# Side-chain changes in an antibody Fv modelled against a Parachlamydiaceae glyoxalase

The site on this Parachlamydiaceae glyoxalase mixes acidic, basic and nonpolar side chains, many of them on loops. A binder must accommodate both kinds of charge and cover nonpolar surface without leaving polar groups buried and unpaired. All structures and outcomes here were computed, not measured.

Target sequence: MRTYHHLGIPTKEAKEGETYHANLKFSSTPFGANEFRIQWHRFDDDCEFNEIVKTIPHVAFKVDDLEAEIQDKIVVFGPYSPIKGFRAAMIITDDGFPIEFIETDLTDEKLIALEGKEALNINNINIK

Starting antibody Fv: VH: QVQLQESGPGLVKPSETLSLTCTVSGGFEDILFVSWIRQPPGKGLEWIGYISRRGRTSYNPSLKSRVTISVDTSKKQFSLKLSSVTAADTAVYYCARDGGEDIGTGFDIWGQGTMVTVSS VL: QSALTQPASVSGSPGQSITISCTGTSSVNIGRLIVSWYQQHPGKAPKFMIYDVKPASSGVSNRFSGSKSGNTASLTISGLQAEDEADYYCSSELNSDYTAFGGGTKLTVL

Predicted structure:
Amino acid sequence: MRTYHHLGIPTKEAKEGETYHANLKFSSTPFGANEFRIQWHRFDDDCEFNEIVKTIPHVAFKVDDLEAEIQDKIVVFGPYSPIKGFRAAMIITDDGFPIEFIETDLTDEKLIALEGKEALNINNINIK
Amino acid sequence: QVQLQESGPGLVKPSETLSLTCTVSGGFEDILFVSWIRQPPGKGLEWIGYISRRGRTSYNPSLKSRVTISVDTSKKQFSLKLSSVTAADTAVYYCARDGGEDIGTGFDIWGQGTMVTVSS
Amino acid sequence: QSALTQPASVSGSPGQSITISCTGTSSVNIGRLIVSWYQQHPGKAPKFMIYDVKPASSGVSNRFSGSKSGNTASLTISGLQAEDEADYYCSSELNSDYTAFGGGTKLTVL
Repeated sequence: MRTYHHLGIPTKEAKEGETYHANLKFSSTPFGANEFRIQWHRFDDDCEFNEIVKTIPHVAFKVDDLEAEIQDKIVVFGPYSPIKGFRAAMIITDDGFPIEFIETDLTDEKLIALEGKEALNINNINIK
Repeated sequence: QVQLQESGPGLVKPSETLSLTCTVSGGFEDILFVSWIRQPPGKGLEWIGYISRRGRTSYNPSLKSRVTISVDTSKKQFSLKLSSVTAADTAVYYCARDGGEDIGTGFDIWGQGTMVTVSS
Repeated sequence: QSALTQPASVSGSPGQSITISCTGTSSVNIGRLIVSWYQQHPGKAPKFMIYDVKPASSGVSNRFSGSKSGNTASLTISGLQAEDEADYYCSSELNSDYTAFGGGTKLTVL
């Protein structure tokens, strides 16, 4: 089952409420900051994420089994785990659209609470 | 409000399996992760592994071949099994909640601990 | 064996401030980790004192604080009191699948 989690949109504009992730060289707004779960990402010029992640909006879905969902897909980022109990991967559809799948033991309420606090350590993502 | 309590045999013979239960009272729904942690007498804390409410586990590599952690949601219990024990496994064993309200990590609720002695 | 190194002991007099360090080994970058601190009195379970740099709950005295610099996290106890005499452990999730404890520090209040 796939359940809508958030829409991630790249932007060049600084957004109110964004947090800078110095290790990964990008900024993001909390996905819980609005009722539609729209998340903005602003990337430094030297950010090492692949070009698709930095330029094309993606839709994220919560899924029950990440490995099953990405089987036979073109995976362009991940699987990765920014915190315990949260795993994600980004794939590209046949027509070039980026999709993120999220497998998590955390509730949406817990994830939102963690985004607004120092507890969420986005800089602990596996950096290769 | 959430409380954890370890139970199980205090004495286990060498080569047998140590089996402990962590019983949750006062809010099983508030638990996303439980870790098992042990402390040999006079020594430091050693993390054994965790289990999520959905049953996902991860174990300390030094113990992984001998450890099984499980959850029974109907009984509101977490369990630890450690096989092929030796005297080196003598310790106080704790269960602890990891990641309470508004925090992503950290053992904010601990059981009282139960002493397990491995002796012939 | 621990990926987090603490001094074996520290001491201080009542009213003083003391600091307990927690340093990552060469493969551990504390600056990218959330470090937690625990207090343990003899015969008792550990108590969660510090979540990264802040008290873990409103029940923890504001005399306890955390900080990080480079590859070292520090627990500072100001206004040292007799009841602060205990063992102190740092801890961090080194990745999403493994948690480490420091070796522990015995604090003696003279």

Numbering is sequential along each chain. H: and L: mark the binder's heavy and light chains, and unprefixed residues belong to the target. Each candidate was made from, and compared with, the best design so far.

## 1. H:T105Y and L:G31D

Neither H:Thr105 (CDR-H3) nor L:Gly31 (CDR-L1) touched the target consistently. For predicted binding, the pair was beneficial, and it was carried forward. H:Tyr105 lay against Lys84 and hydrogen-bonded to its backbone, while L:Asp31 made no lasting contact. Tyrosine's longer reach may have helped, although its contribution was not isolated.

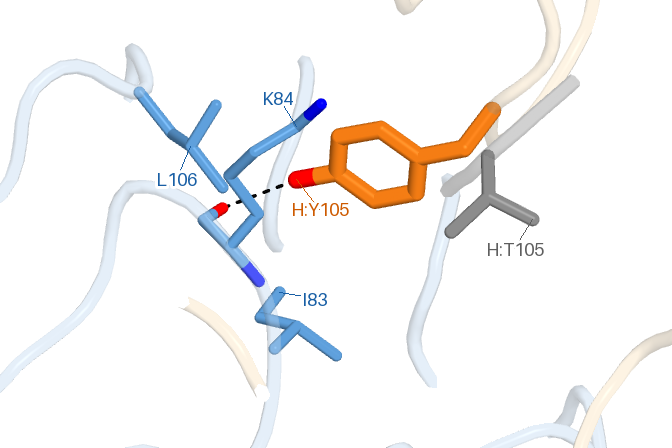
H:T105Y beside Ile83, Lys84 and Leu106, with the old side chain gray, the new one orange and target residues blue. Each close-up shows one of several predicted models, with close polar atoms joined by dashes; some don't hold up in repeat predictions, and the text doesn't count them.

## 2. H:R54Y and L:N95L

H:Arg54 (CDR-H2) rested on Asp105 and hydrogen-bonded to the Thr104 backbone, while L:Asn95 (CDR-L3) had no regular partner. In this variant, the modelled hold on the target was weaker. H:Tyr54 met Asp105 and Leu106, and L:Leu95 reached Ile125, but the pose shifted. New CDR-H2 contacts with Gly85 and Asp105 apparently did not compensate for lost CDR-H3 hydrogen bonds to Lys110 and Lys84.

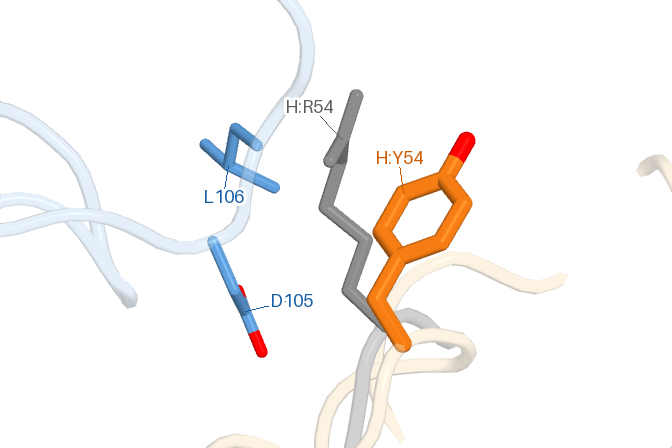
H:R54Y near Asp105 and Leu106, with the old binder laid onto the new pose.

## 3. H:S52R and H:G100R

H:Ser52 (CDR-H2) hydrogen-bonded to Asp105, and the backbone of H:Gly100 (CDR-H3) to Lys110. Predicted affinity fell sharply, and no reliable binding geometry emerged. Either arginine may have crowded a space suited to a small residue, and H:Arg100 could also have repelled Lys110.

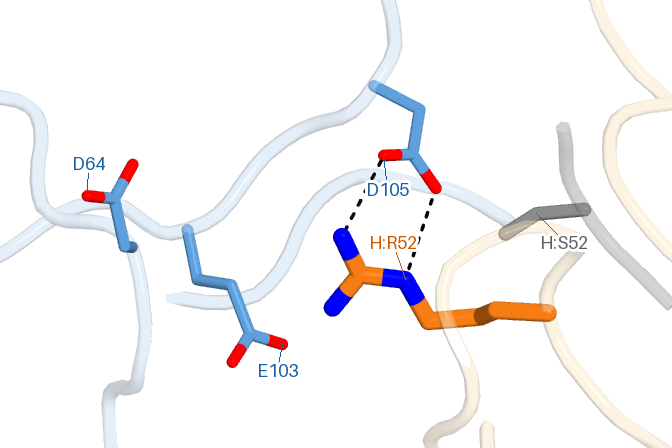
H:S52R with Asp64, Glu103 and Asp105.

## 4. H:L32K and L:L33F

H:Leu32 (CDR-H1) leaned on Lys110, whereas L:Leu33 (CDR-L1) had no persistent contact. The prediction was that this variant may well bind far less tightly than the best design so far. Its placement on the target was uncertain. Repulsion between H:Lys32 and Lys110 was one possible cause, though the bulkier L:Phe33 could not be excluded.

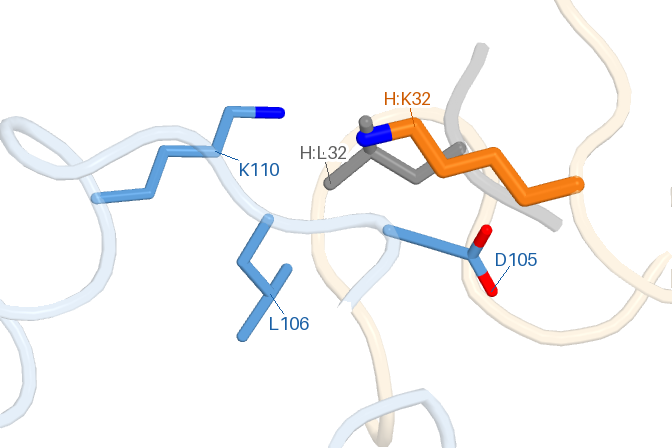
H:L32K with Asp105, Leu106 and Lys110.

## 5. L:I34L and L:Y51D

L:Ile34 (CDR-L1) touched Ala119, and the framework residue L:Tyr51 had no steady partner. Once both mutations were introduced, the computed interaction persisted essentially unaltered, and neither was kept. L:Leu34 settled against Lys117, while L:Asp51 remained unengaged. One nonpolar contact seemingly substituted for another.

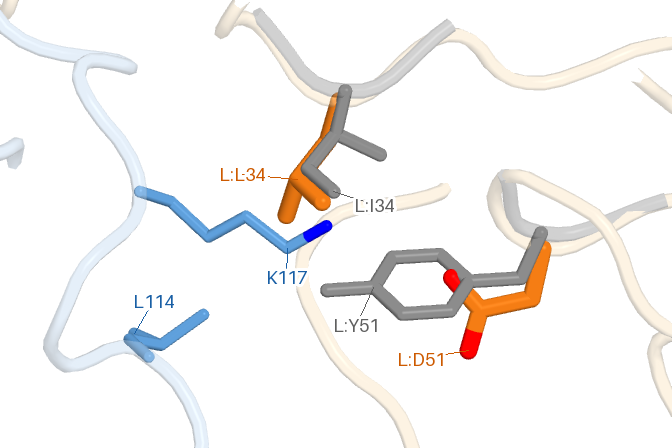
L:I34L and L:Y51D near Leu114 and Lys117, with the old binder laid onto the new pose.

## 6. H:D98S and L:D97Q

H:Asp98 (CDR-H3) formed a salt bridge with Lys84, while L:Asp97 (CDR-L3) had no regular contact. The result: little change in predicted binding, so the pair was dropped. H:Ser98 only grazed Lys84, L:Gln97 found no partner, and the backbone bond from H:Ile103 to Lys110 disappeared. New contacts may have offset these losses, as H:Arg56 paired with Glu67 and L:Leu33 met Asn124.

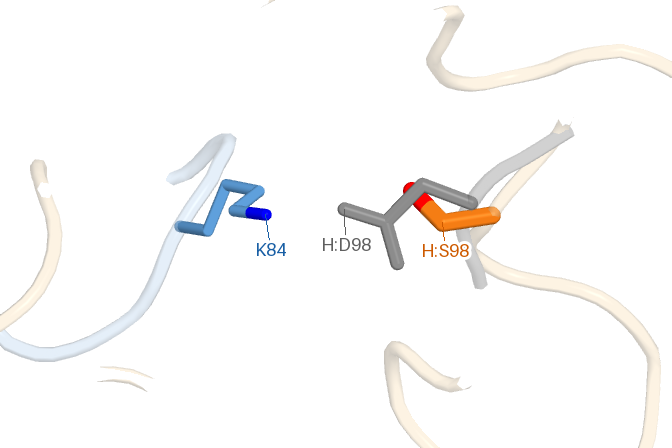
H:D98S beside Lys84.

## 7. H:Y105T and L:E93P

H:Tyr105 held the Lys84 backbone, and L:Glu93 (CDR-L3) formed a salt bridge with its side chain. For modelled binding, replacing both was roughly neutral, and the pair was not retained. H:Thr105 made no stable contact and L:Pro93 merely brushed Asn124. The contacts did not explain this tolerance, which cautioned against treating either original residue as essential.

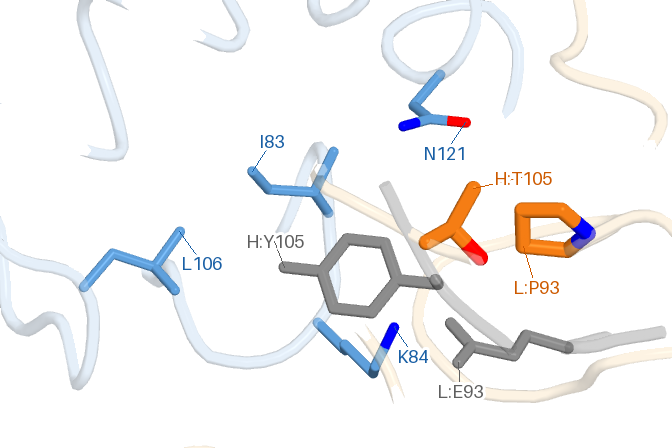
H:Y105T and L:E93P with Ile83, Lys84, Leu106 and Asn121.

## 8. L:E93D and L:S96A

In CDR-L3, L:Glu93 paired with Lys84 and L:Ser96 hydrogen-bonded to Ser81. The predicted hold on the target was stronger, and both mutations were adopted. The shorter L:Asp93 kept the salt bridge, and L:Ala96 nestled against Ser81 and Ile83, although H:Leu32 and H:Ile103 lost contacts with Lys110. A methyl group may have suited nonpolar Ile83 better than a hydroxyl, but the two mutations could not be separated.

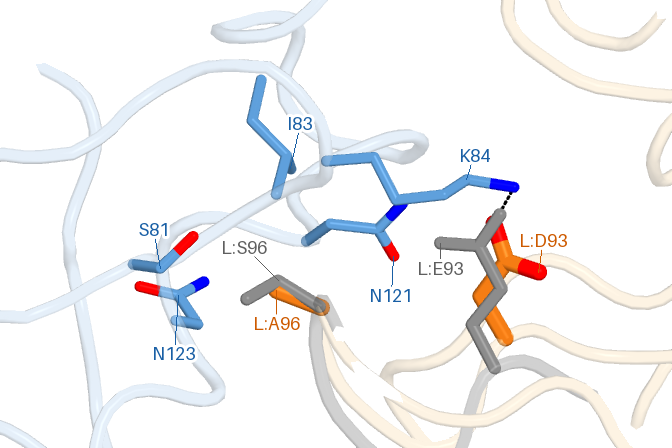
L:S96A and L:E93D with Ser81, Ile83, Lys84, Asn121 and Asn123.

## 9. H:G104P and L:L94I

H:Gly104 (CDR-H3) scarcely reached Lys110, and L:Leu94 (CDR-L3) had no consistent contact. Predicted affinity went up, and this candidate became the best design so far. H:Pro104 packed against Lys110 and Leu114, while L:Ile94 stayed unengaged. H:Phe33 gained contact with Leu106, and H:Gly99 lost a backbone bond to Lys110. Proline plausibly added nonpolar surface and stiffened the loop, though it was not tested alone.

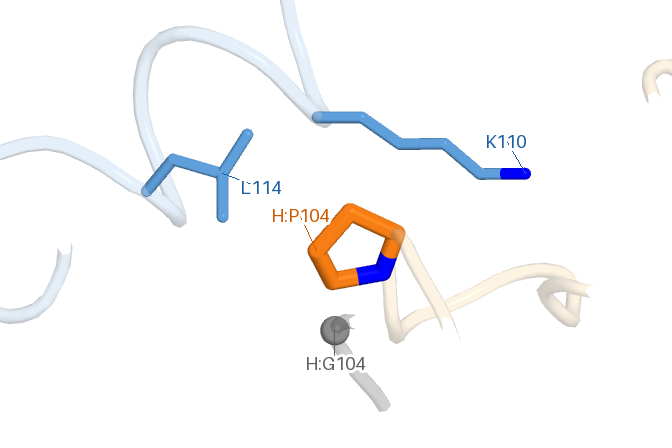
H:G104P beside Lys110 and Leu114.

## 10. H:I103F and L:A96F

H:Ile103 (CDR-H3) only skimmed Lys110, while L:Ala96 sat against Ser81 and Ile83. As modelled, this variant may well bind much less tightly than the best design so far. H:Phe103 remained marginal, and L:Phe96 touched Ser81 and Pro82 but not Ile83. The ring may have been too large for alanine's niche, although an effect on CDR-H3 was also possible.

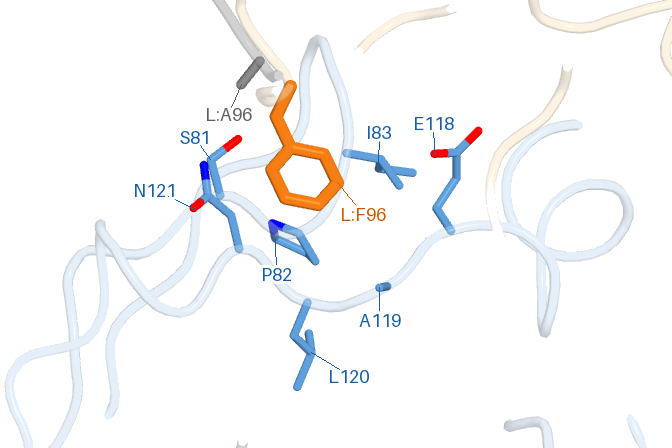
L:A96F with Ser81, Pro82, Ile83 and the stretch from Glu118 to Asn121.

## 11. H:G99Y and L:R32F

H:Gly99 (CDR-H3) by then had no steady contact, and L:Arg32 (CDR-L1) lay on Leu120. Once these mutations were introduced, the computed interaction weakened. H:Tyr99 reached Lys84 and Leu106, but H:Tyr105 lost Lys84 and H:Pro104 lost Lys110, suggesting that the new ring displaced its neighbours. L:Phe32 made only glancing contact with Glu118, Asn121 and Asn123.

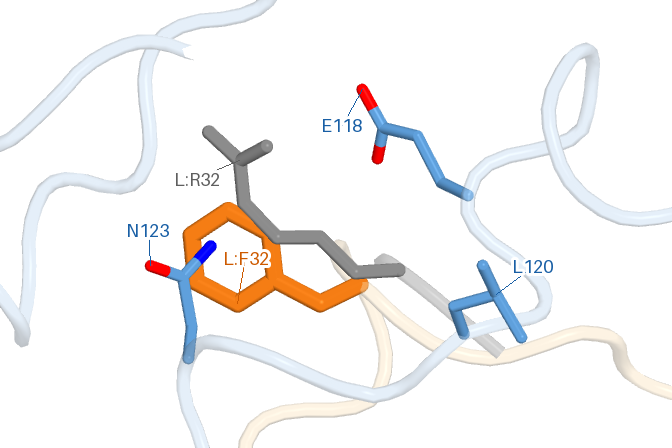
L:R32F near Glu118, Leu120 and Asn123.

## 12. H:I103T and L:A96N

H:Ile103 lay at the fringe of Lys110, and L:Ala96 contacted Ser81 and Ile83. The result: a worse predicted binder. H:Thr103 stayed peripheral, whereas L:Asn96 hydrogen-bonded to Ser81, Asn121 and the Lys84 backbone. H:Leu32 gained Leu106, but H:Pro104 lost Lys110 and H:Arg56 lost Arg87. The added bonds may not have repaid the cost of fitting and desolvating a larger polar group.

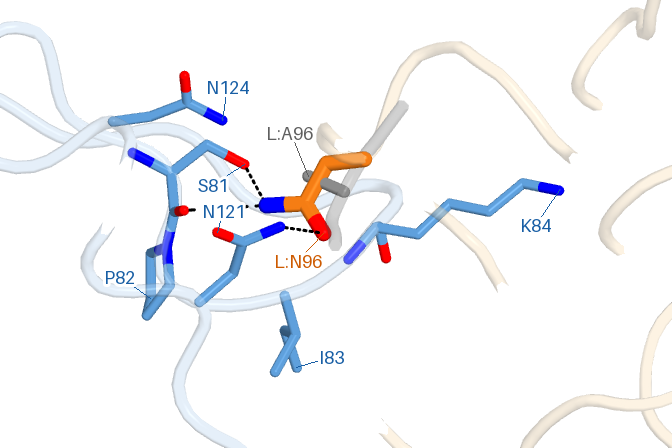
L:A96N with Ser81, Ile83, Lys84 and Asn121.

## 13. H:F33H and L:A96W

H:Phe33 (CDR-H1) covered Lys84, Gly85, Asp105 and Leu106, and L:Ala96 occupied its place beside Ser81 and Ile83. For predicted binding, the pair was severely detrimental, leaving no dependable model of the complex. Tryptophan probably overfilled position L:96, and the more polar histidine may have weakened central packing.

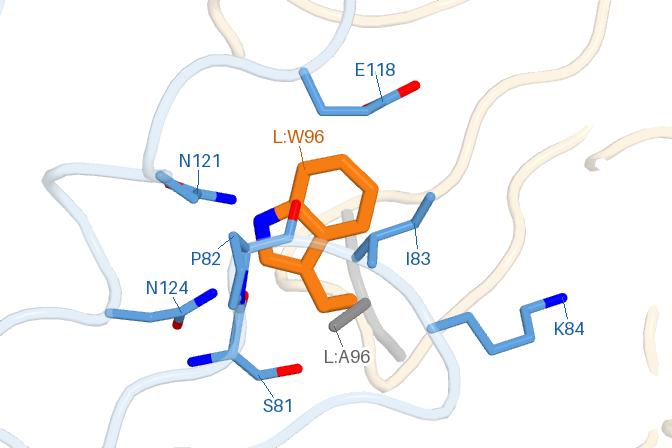
L:A96W with Ser81, Pro82, Ile83, Lys84 and Asn121.

## 14. H:Y105S and L:R32G

H:Tyr105 bonded to the Lys84 backbone and lay against Lys84, Leu106 and Leu114, while L:Arg32 touched Leu120. The modelled hold on the target was weaker. H:Ser105 had no lasting contact, and L:Gly32 only brushed Lys117. Lost packing was the likely cause. Because candidate 7 had tolerated removal of the tyrosine and candidate 11 had also suffered without L:Arg32, the arginine may have mattered here.

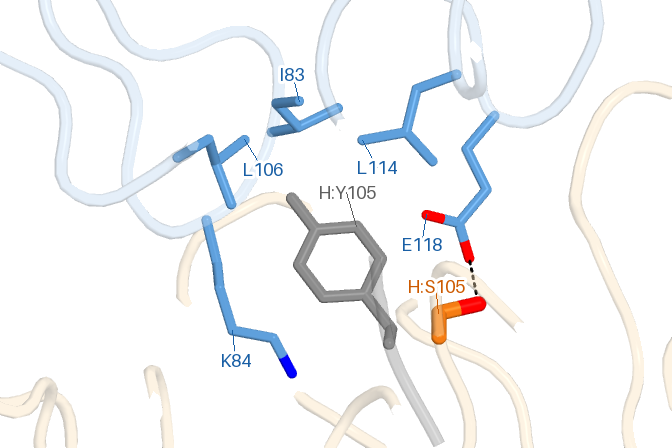
H:Y105S with Ile83, Lys84, Leu106, Leu114 and Glu118.

## 15. H:V34M and H:S52D

H:Val34 (CDR-H1) had no regular target contact, and H:Ser52 hydrogen-bonded to Asp105. Predicted affinity rose, and both mutations were kept. Neither H:Met34 nor H:Asp52 engaged the target steadily, but H:Leu32 now rested on Asp105 and H:Arg54 formed a salt bridge with Glu103. An acid replacing a hydrogen-bond partner of Asp105 would normally seem unfavorable, so the benefit was probably indirect, perhaps through repositioned loops.

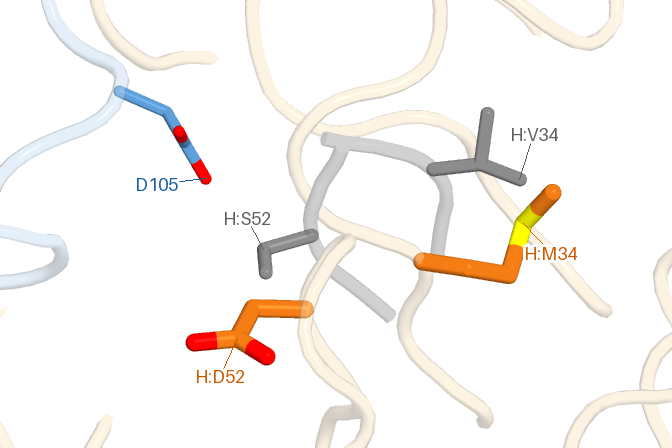
H:S52D and H:V34M with Asp105.

## The resulting design

Candidate 15 was the best overall, with a confidently modelled interface and far better predicted binding than the start. It carried H:V34M, H:S52D, H:G104P, H:T105Y, L:G31D, L:E93D, L:L94I and L:S96A.

Final sequence: VH: QVQLQESGPGLVKPSETLSLTCTVSGGFEDILFMSWIRQPPGKGLEWIGYIDRRGRTSYNPSLKSRVTISVDTSKKQFSLKLSSVTAADTAVYYCARDGGEDIPYGFDIWGQGTMVTVSS VL: QSALTQPASVSGSPGQSITISCTGTSSVNIDRLIVSWYQQHPGKAPKFMIYDVKPASSGVSNRFSGSKSGNTASLTISGLQAEDEADYYCSSDINADYTAFGGGTKLTVL

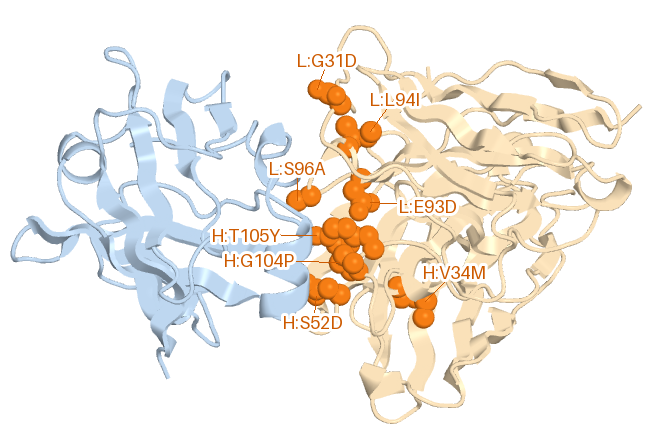
The whole final complex, with the target pale blue, the binder pale orange and side chains that differ from the start as orange spheres.

## What this target wants from a binder

The predictions favored surrounding Lys84 with aromatic residues at H:33, H:50 and H:105 and acids at H:98 and L:93, although some of these contacts proved dispensable. Arginines at H:54 and H:56 matched the acidic patch of Glu67, Glu103 and Asp105, and L:Asp52 complemented Lys117. Glycine at H:100 offered its backbone to Lys110, proline at H:104 fitted against Lys110 and Leu114, and alanine at L:96 suited Ser81 and Ile83.

The predictions disfavored designs with larger residues at L:96, bulk at H:99 or H:100, arginine at H:52, lysine at H:32, or replacement of H:Phe33, H:Arg54 or L:Arg32. Because mutations came in pairs, each assignment remained an inference. Overall, the models favored close fit and complementary charge over simply adding bulk or hydrogen bonds.